Interviewer: Which surface of the target, a family IF HAD hydrolase from Enterobacteriaceae, does this 65-residue minibinder cover?

Target: MTAFPVVHARLTGYLTSTDADVWLITGSPQSLVEQVYFDTPWLPRVNVIASKMARRYGGWVLTLRCLGHEKVVQLEEKIGAPLRLYSGYSDSEQDNPLLCFCQHRWRVTPQGDLHQLE

Starting binder: MKPELVHEDEDYITYRVPEDDEEAKRELVERAKEHLGRDPPSLRLDGFILVLPKEPDFIIVVRRR

Predicted starting complex, target first:
Amino acid sequence: MTAFPVVHARLTGYLTSTDADVWLITGSPQSLVEQVYFDTPWLPRVNVIASKMARRYGGWVLTLRCLGHEKVVQLEEKIGAPLRLYSGYSDSEQDNPLLCFCQHRWRVTPQGDLHQLE
Amino acid sequence: MKPELVHEDEDYITYRVPEDDEEAKRELVERAKEHLGRDPPSLRLDGFILVLPKEPDFIIVVRRR
Repeated sequence: MTAFPVVHARLTGYLTSTDADVWLITGSPQSLVEQVYFDTPWLPRVNVIASKMARRYGGWVLTLRCLGHEKVVQLEEKIGAPLRLYSGYSDSEQDNPLLCFCQHRWRVTPQGDLHQLE
Repeated sequence: MKPELVHEDEDYITYRVPEDDEEAKRELVERAKEHLGRDPPSLRLDGFILVLPKEPDFIIVVRRR
């Protein structure tokens, strides 16, 4: 199980709701997210936006760095602007640009606890 | 034997291991586990390259319609 067990419990509630959709947005490469969580029951029901890599010049390069404000840009491309989000759960202050669009904001600790942000 | 650091910038670090170096592959998996905070059931290195953000970076948002 992930380091976000409390978030997982809350995701289950939203995933059974007909009026909500859930997005996971990460700076990790897409393939890494898929390989780490391939056996996680909730992942197929979550919309994922991740960093992208492409094969260039005989190697791999990042073609999208999904960090900070870029998370806002990428989500807006998928669901339109302006963003109106119900809640956000983040383990990093780097995500504050996206969290600012959430009515209810939560910090996830390394131990998996949730602390509401003002 | 150790994973080779092939690139590092402000936000990302990239490691590579030789295809035939199982010990280096295991070490790279351990770095990925520490970074992601879990033991993945199967972690495959994409071309024996691991690209990690320097800080764990994971946000979930919920939209209600």

Designer: The binder's last strand pairs with the target's strands around W23 and Y89, while its helix and loops cover the target's L32 to T40 and reach toward W60 and L67. All structures and outcomes here are computed, not measured.

Interviewer: What do the binder mutations Y12K, R38D and R44L do together?

Designer: They are predicted to diminish binding. No reliable pose emerges, so only the old contacts offer clues. Binder Y12 hydrogen-bonds to target G27 and S51, and R38D reverses a charge paired with target D39, but blame cannot be assigned.

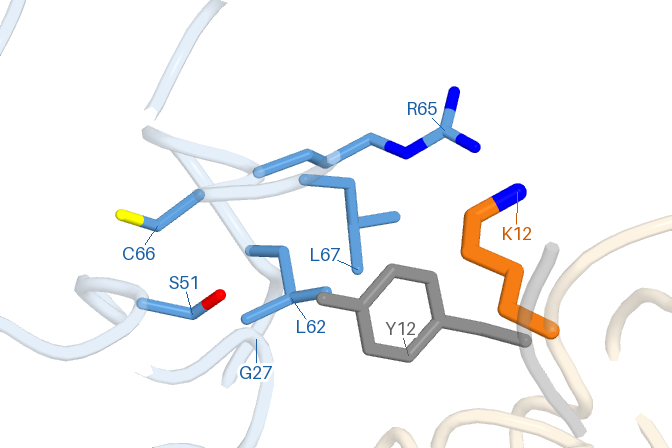
Y12K near target G27 and S51, with the old side chain gray, the new orange and target residues blue. In every panel, a dashed line is a polar contact in that particular model; only those that persist from model to model count as bonds in the text.

Interviewer: And Y12H, D57S and R64Q?

Designer: This is a poorer predicted binder, with an uncertain pose. Besides replacing the tyrosine, it removes charges that formed salt bridges, binder D57 with target K71 and binder R64 with target D19.

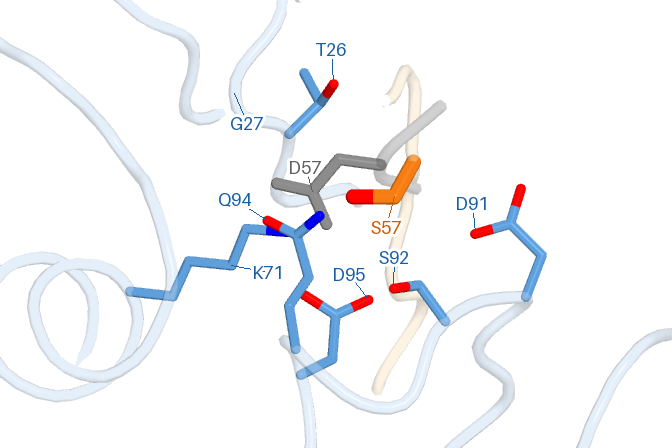
D57S near target T26, G27 and K71.

Interviewer: What about Y12Q with V61R?

Designer: Predicted affinity is far lower, and placement is unreliable. Binder V61 rests against target W23, L85 and L98, greasy surroundings that may reject arginine, though Y12Q could contribute too.

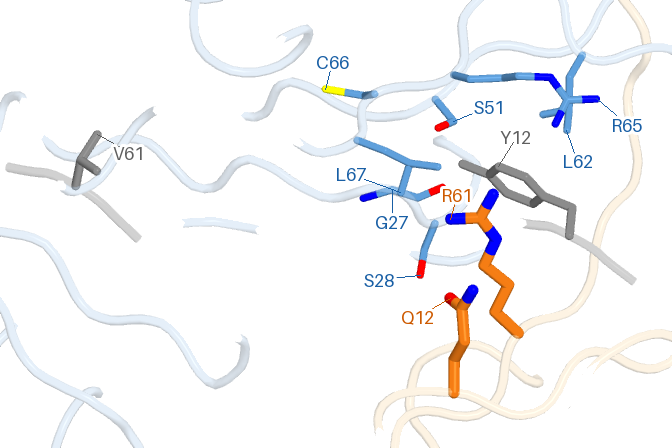
V61R and Y12Q laid onto the earlier pose, with target G27, S51 and L67.

Interviewer: How does L50E, in the binder's third strand, fare?

Designer: Predicted binding is about the same, so it is not kept. Leucine's contact with target L32 disappears and glutamate finds no steady partner, suggesting that contact is dispensable.

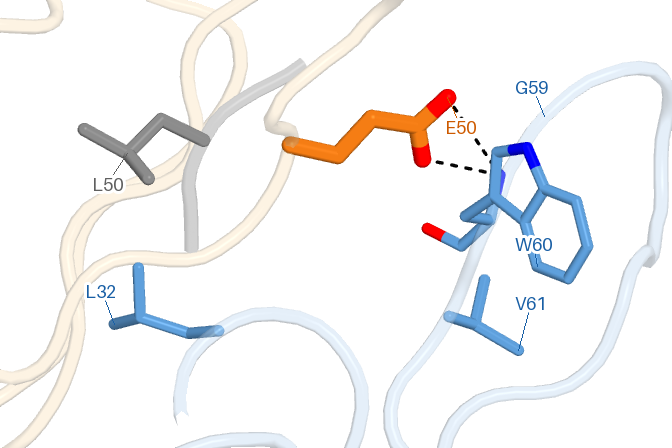
L50E near target L32 and W60.

Interviewer: And E55W, in a loop?

Designer: Predicted affinity hardly changes, and the starting design remains the running best. Glutamate only grazes target S92 and Q94; tryptophan leans on Q94 without evident benefit.

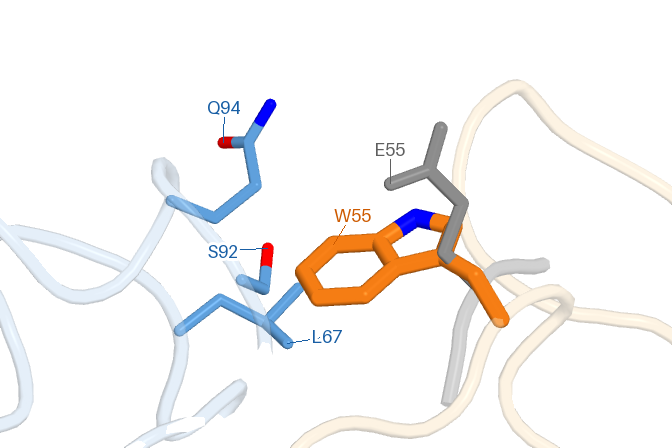
E55W near target S92 and Q94.

Interviewer: What happens with Y12H, F58L and V61F?

Designer: The variant is far less likely to bind, by the model, and has no dependable pose. Binder F58's ring lay against target F4 and L24, while a new ring at 61 might crowd the paired strands. Their effects are not separated.

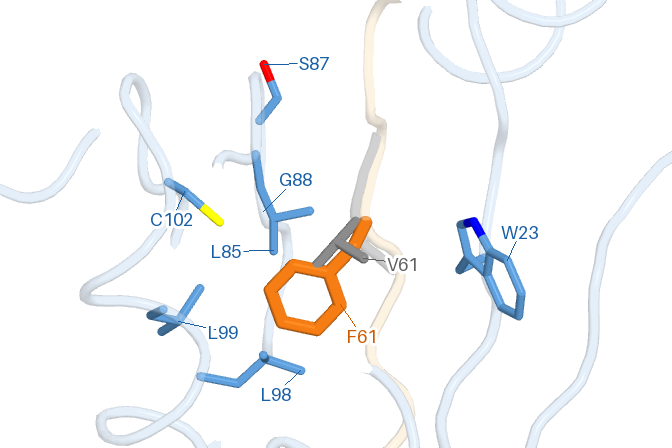
V61F near target W23, L85 and L98.

Interviewer: And F58M, V61Y and V62I?

Designer: It is probably a poorer predicted binder. The pose is again unresolved. Binder V61 and V62 pair with target strands on either side, so extra bulk might disturb that fit.

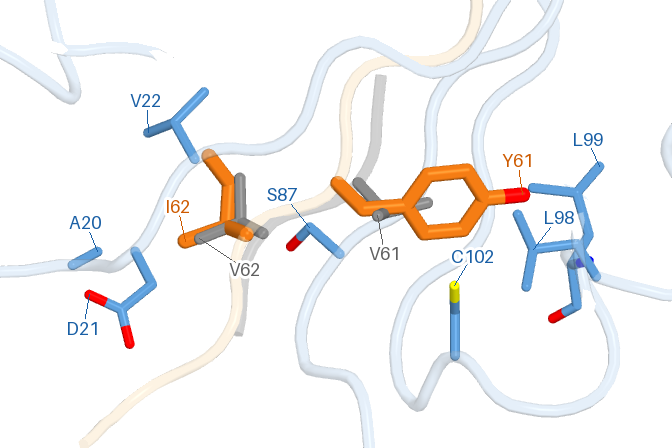
V61Y and V62I near target V22, S87 and L98.

Interviewer: What does Y12H do alone?

Designer: It is predicted to bind worse, with no trustworthy pose. Tyrosine lies against target L62, R65 and L67 while hydrogen-bonding to S51 and the G27 backbone. The shorter histidine presumably cannot do both jobs, which may partly explain the earlier steps containing it.

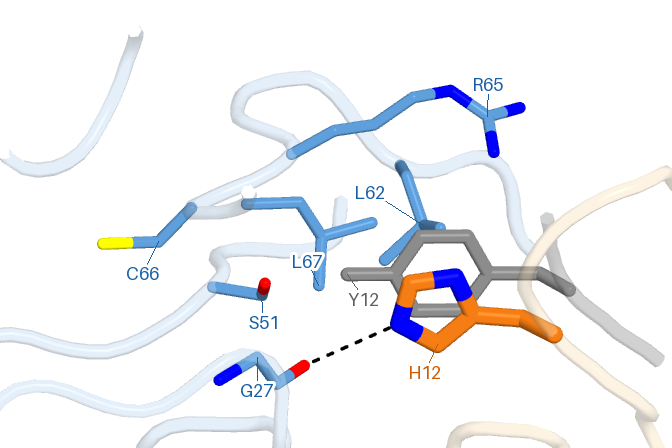
Y12H near target S51, L62 and L67.

Interviewer: How about D46E?

Designer: It is predicted to boost binding and becomes the running best. Aspartate lay on target W60; glutamate instead rests on target Q35 and hydrogen-bonds to it through the backbone, while binder R44 loses its own bond there. The longer side chain may let this loop settle differently.

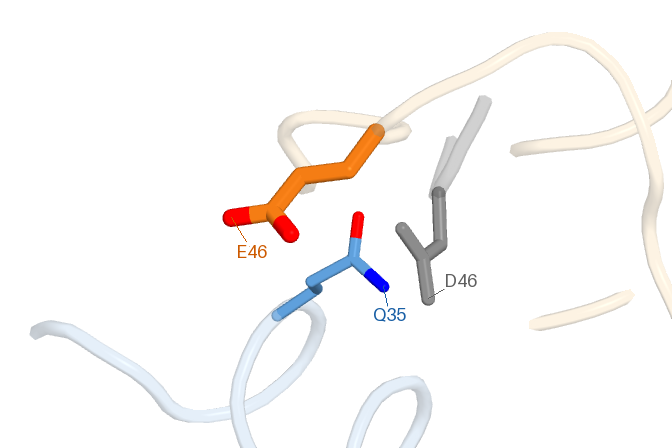
D46E near target Q35, with the old binder laid onto the new pose.

Interviewer: And L36F, on the binder's helix?

Designer: Predicted affinity is higher, so this is carried forward too. Leucine touched target L32 and V36; phenylalanine also reaches S28 and Y37, apparently filling this largely hydrophobic patch better. The backbone bond to target Q35 passes from binder E46 back to R44.

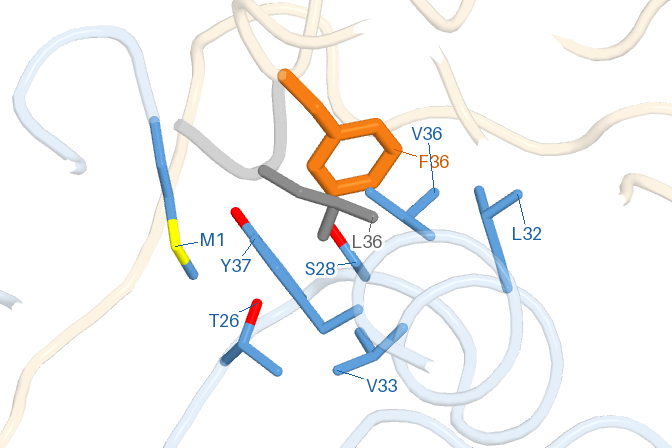
L36F near target S28, L32, V36 and Y37.

Interviewer: What comes of D9E with F58G?

Designer: The pair gives a better predicted binder and the new running best. Binder residue 9 keeps its salt bridge to target R65. Binder F58, by now touching only target L24, becomes a glycine that merely brushes its neighbours. Flexibility might help the strand settle, but the contacts do not explain the gain.

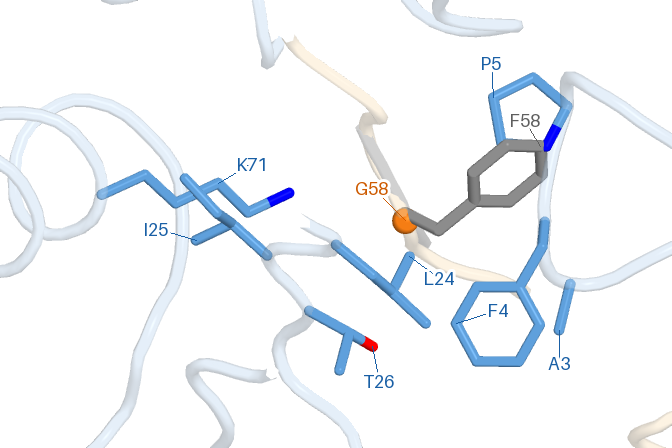
F58G near target F4, L24 and T26.

Interviewer: And E9D, A32V and R38K?

Designer: This design is predicted to bind better, and all three are kept. Position 9 reverts with its salt bridge intact, and lysine preserves arginine's contacts with target V36, Y37 and D39. Valine reaches target L32, which alanine did not steadily touch, a plausible but unisolated source of the gain.

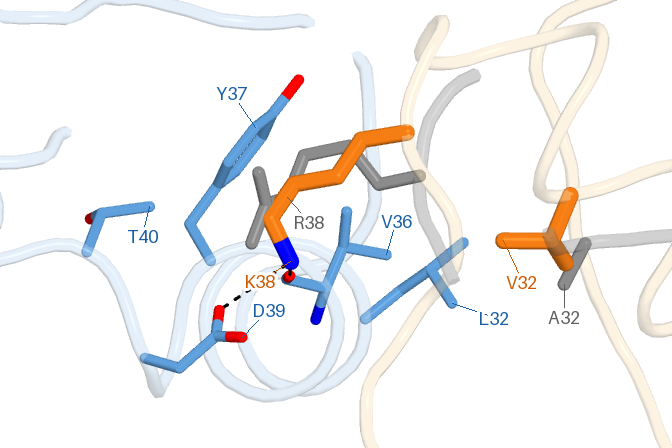
R38K and A32V near target L32, V36 and D39.

Interviewer: What about V32F, L43V and R65E?

Designer: Predicted affinity is much lower. The new ring reaches target V36, but binder F36 loses target S28 and Y37, hinting at crowding. Binder residue 65 also loses its salt bridge to target D21, and V43 makes no lasting contact. Any could contribute.

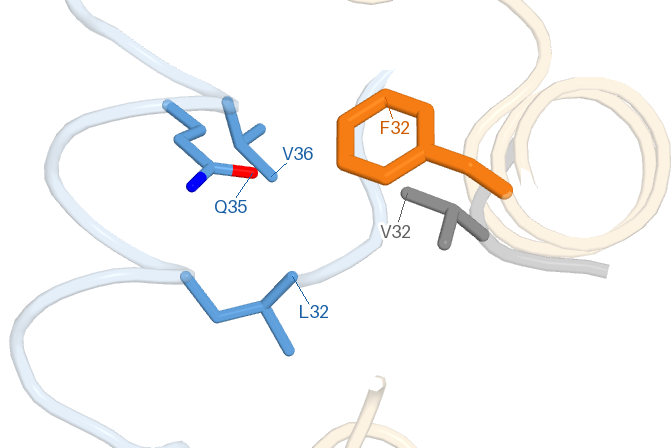
V32F near target L32, Q35 and V36.

Interviewer: And the loop mutation P40V?

Designer: It is predicted to bind about equally well and is not adopted. Valine touches target V36 as proline did, and a few neighbouring contacts lapse at no clear cost.

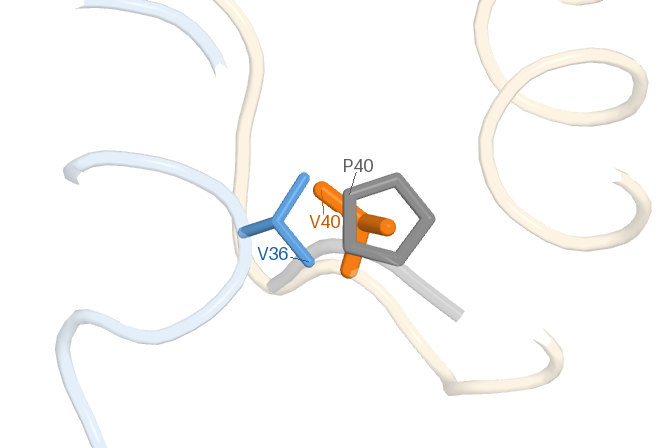
P40V near target V36.

Interviewer: How do K38R, G47S and I49L fare?

Designer: Together they are predicted to diminish binding. Arginine lacks the salt bridge to target D39 here, although it formed one earlier. Binder L49 still touches target W60, but E46 loses it, perhaps because serine restricts the loop where glycine was. The cause stays open.

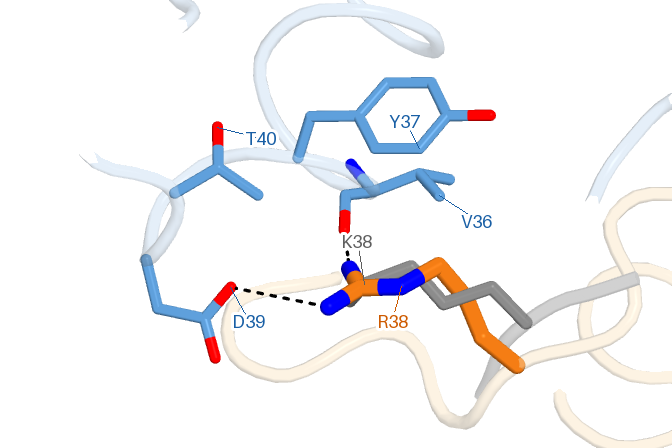
K38R near target V36, Y37 and D39.

Interviewer: And K38S?

Designer: That design is less likely to bind, by the model. Lysine lies along target V36 and Y37, hydrogen-bonds to the V36 backbone and pairs with D39. Serine only skims V36, suggesting that length and positive charge matter.

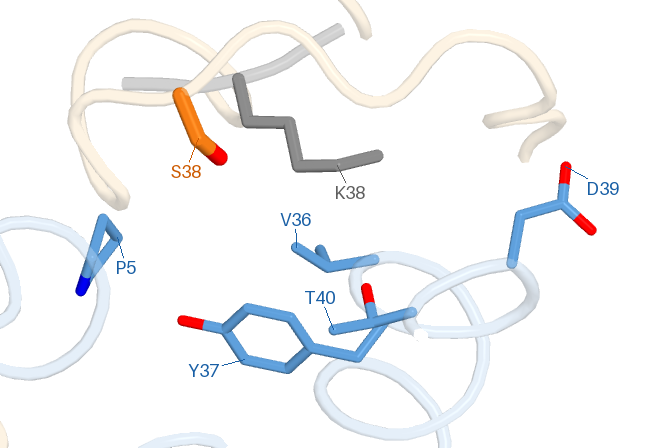
K38S near target V36, Y37 and D39.

Interviewer: What does I59H do in the last strand?

Designer: It is predicted to bind far worse. The backbone pairing with target I25 survives, but packing against that residue is lost. A polar ring probably fits poorly beside target L98 and L99, where isoleucine offered a branched, greasy surface.

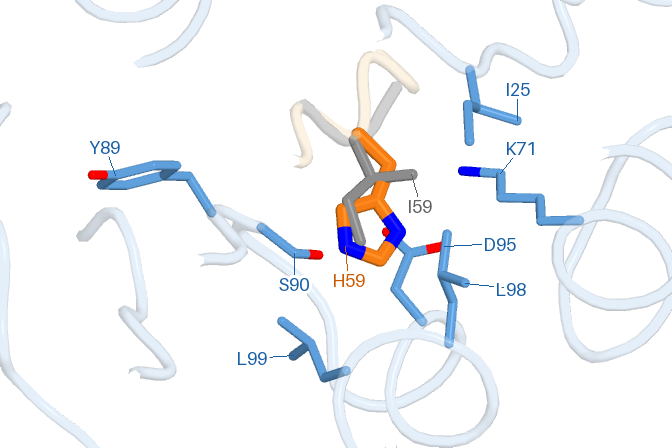
I59H near target I25, L98 and L99.

Interviewer: And F36W, R44Y and R64Q?

Designer: They make a much poorer predicted binder. Tryptophan adds contact with target F4, tyrosine with Q35, and glutamine with R84 and L85, while binder P40 and L50 lose their partners. The contacts neither explain so large a drop nor single out a mutation.

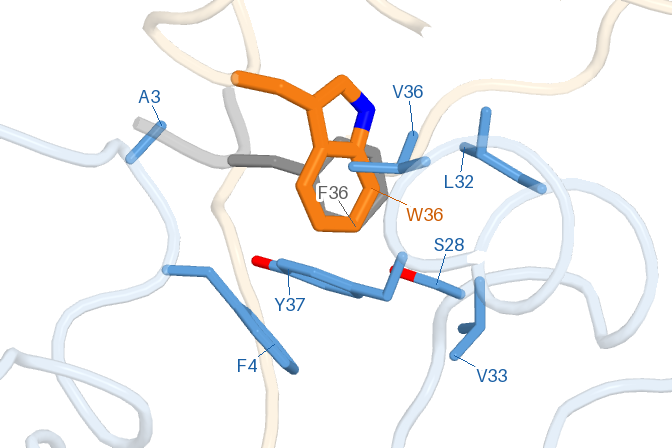
F36W near target F4, L32 and Y37.

Interviewer: How about P41V?

Designer: Predicted affinity is far lower. Proline sits against target V36 and D39, whereas valine just grazes L32. Proline's rigidity may be what holds this loop in place.

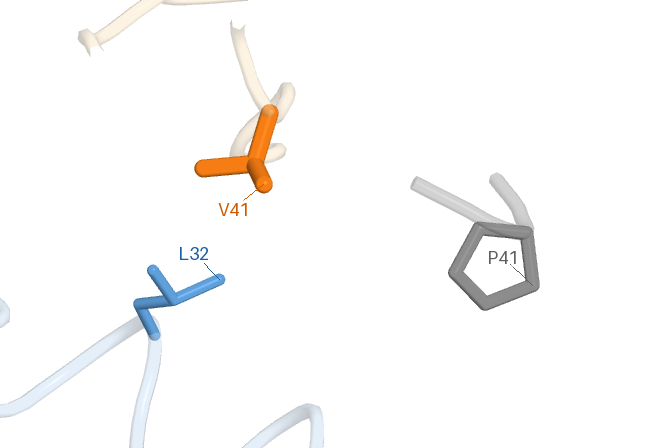
P41V near target L32, with the old binder laid onto the new pose.

Interviewer: Which design is best overall?

Designer: The one carrying A32V, L36F, R38K, D46E and F58G. It is predicted to bind far better than the start, with a confidently modelled interface.

Final binder: MKPELVHEDEDYITYRVPEDDEEAKRELVERVKEHFGKDPPSLRLEGFILVLPKEPDGIIVVRRR

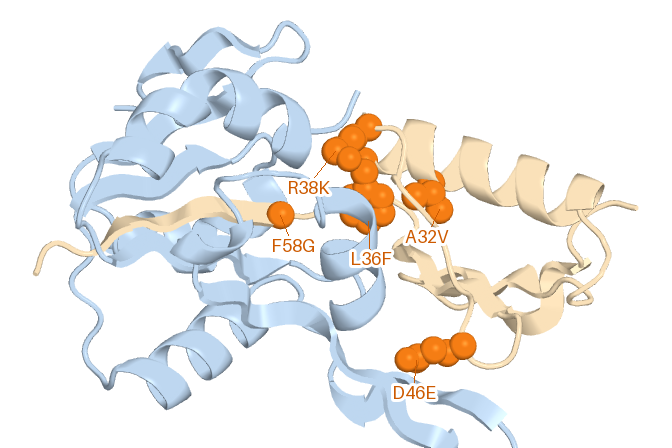
The final complex, target pale blue and binder pale orange, with side chains that differ from the start as orange spheres.

Interviewer: So what does this target want from a binder?

Designer: The predictions favor a strand, binder residues 59 to 63, paired between the target's strands, with hydrophobic I59 beside target L98 and L99. Valine at binder 61 looks safest, though it changes only alongside other mutations. They also favor binder Y12 for combined packing and hydrogen bonding near target S51, and glutamate at binder 46.

Over the target's L32 to D39, they favor phenylalanine at binder 36, a long positive side chain at 38, proline at 41 and possibly valine at 32. Binder positions 40, 50 and 55 tolerate the changes tried, and 58 needs no ring. The mutations to avoid are histidine at 12 or 59, serine at 38 and valine at 41, and added bulk does not reliably raise predicted affinity, even when it adds contacts.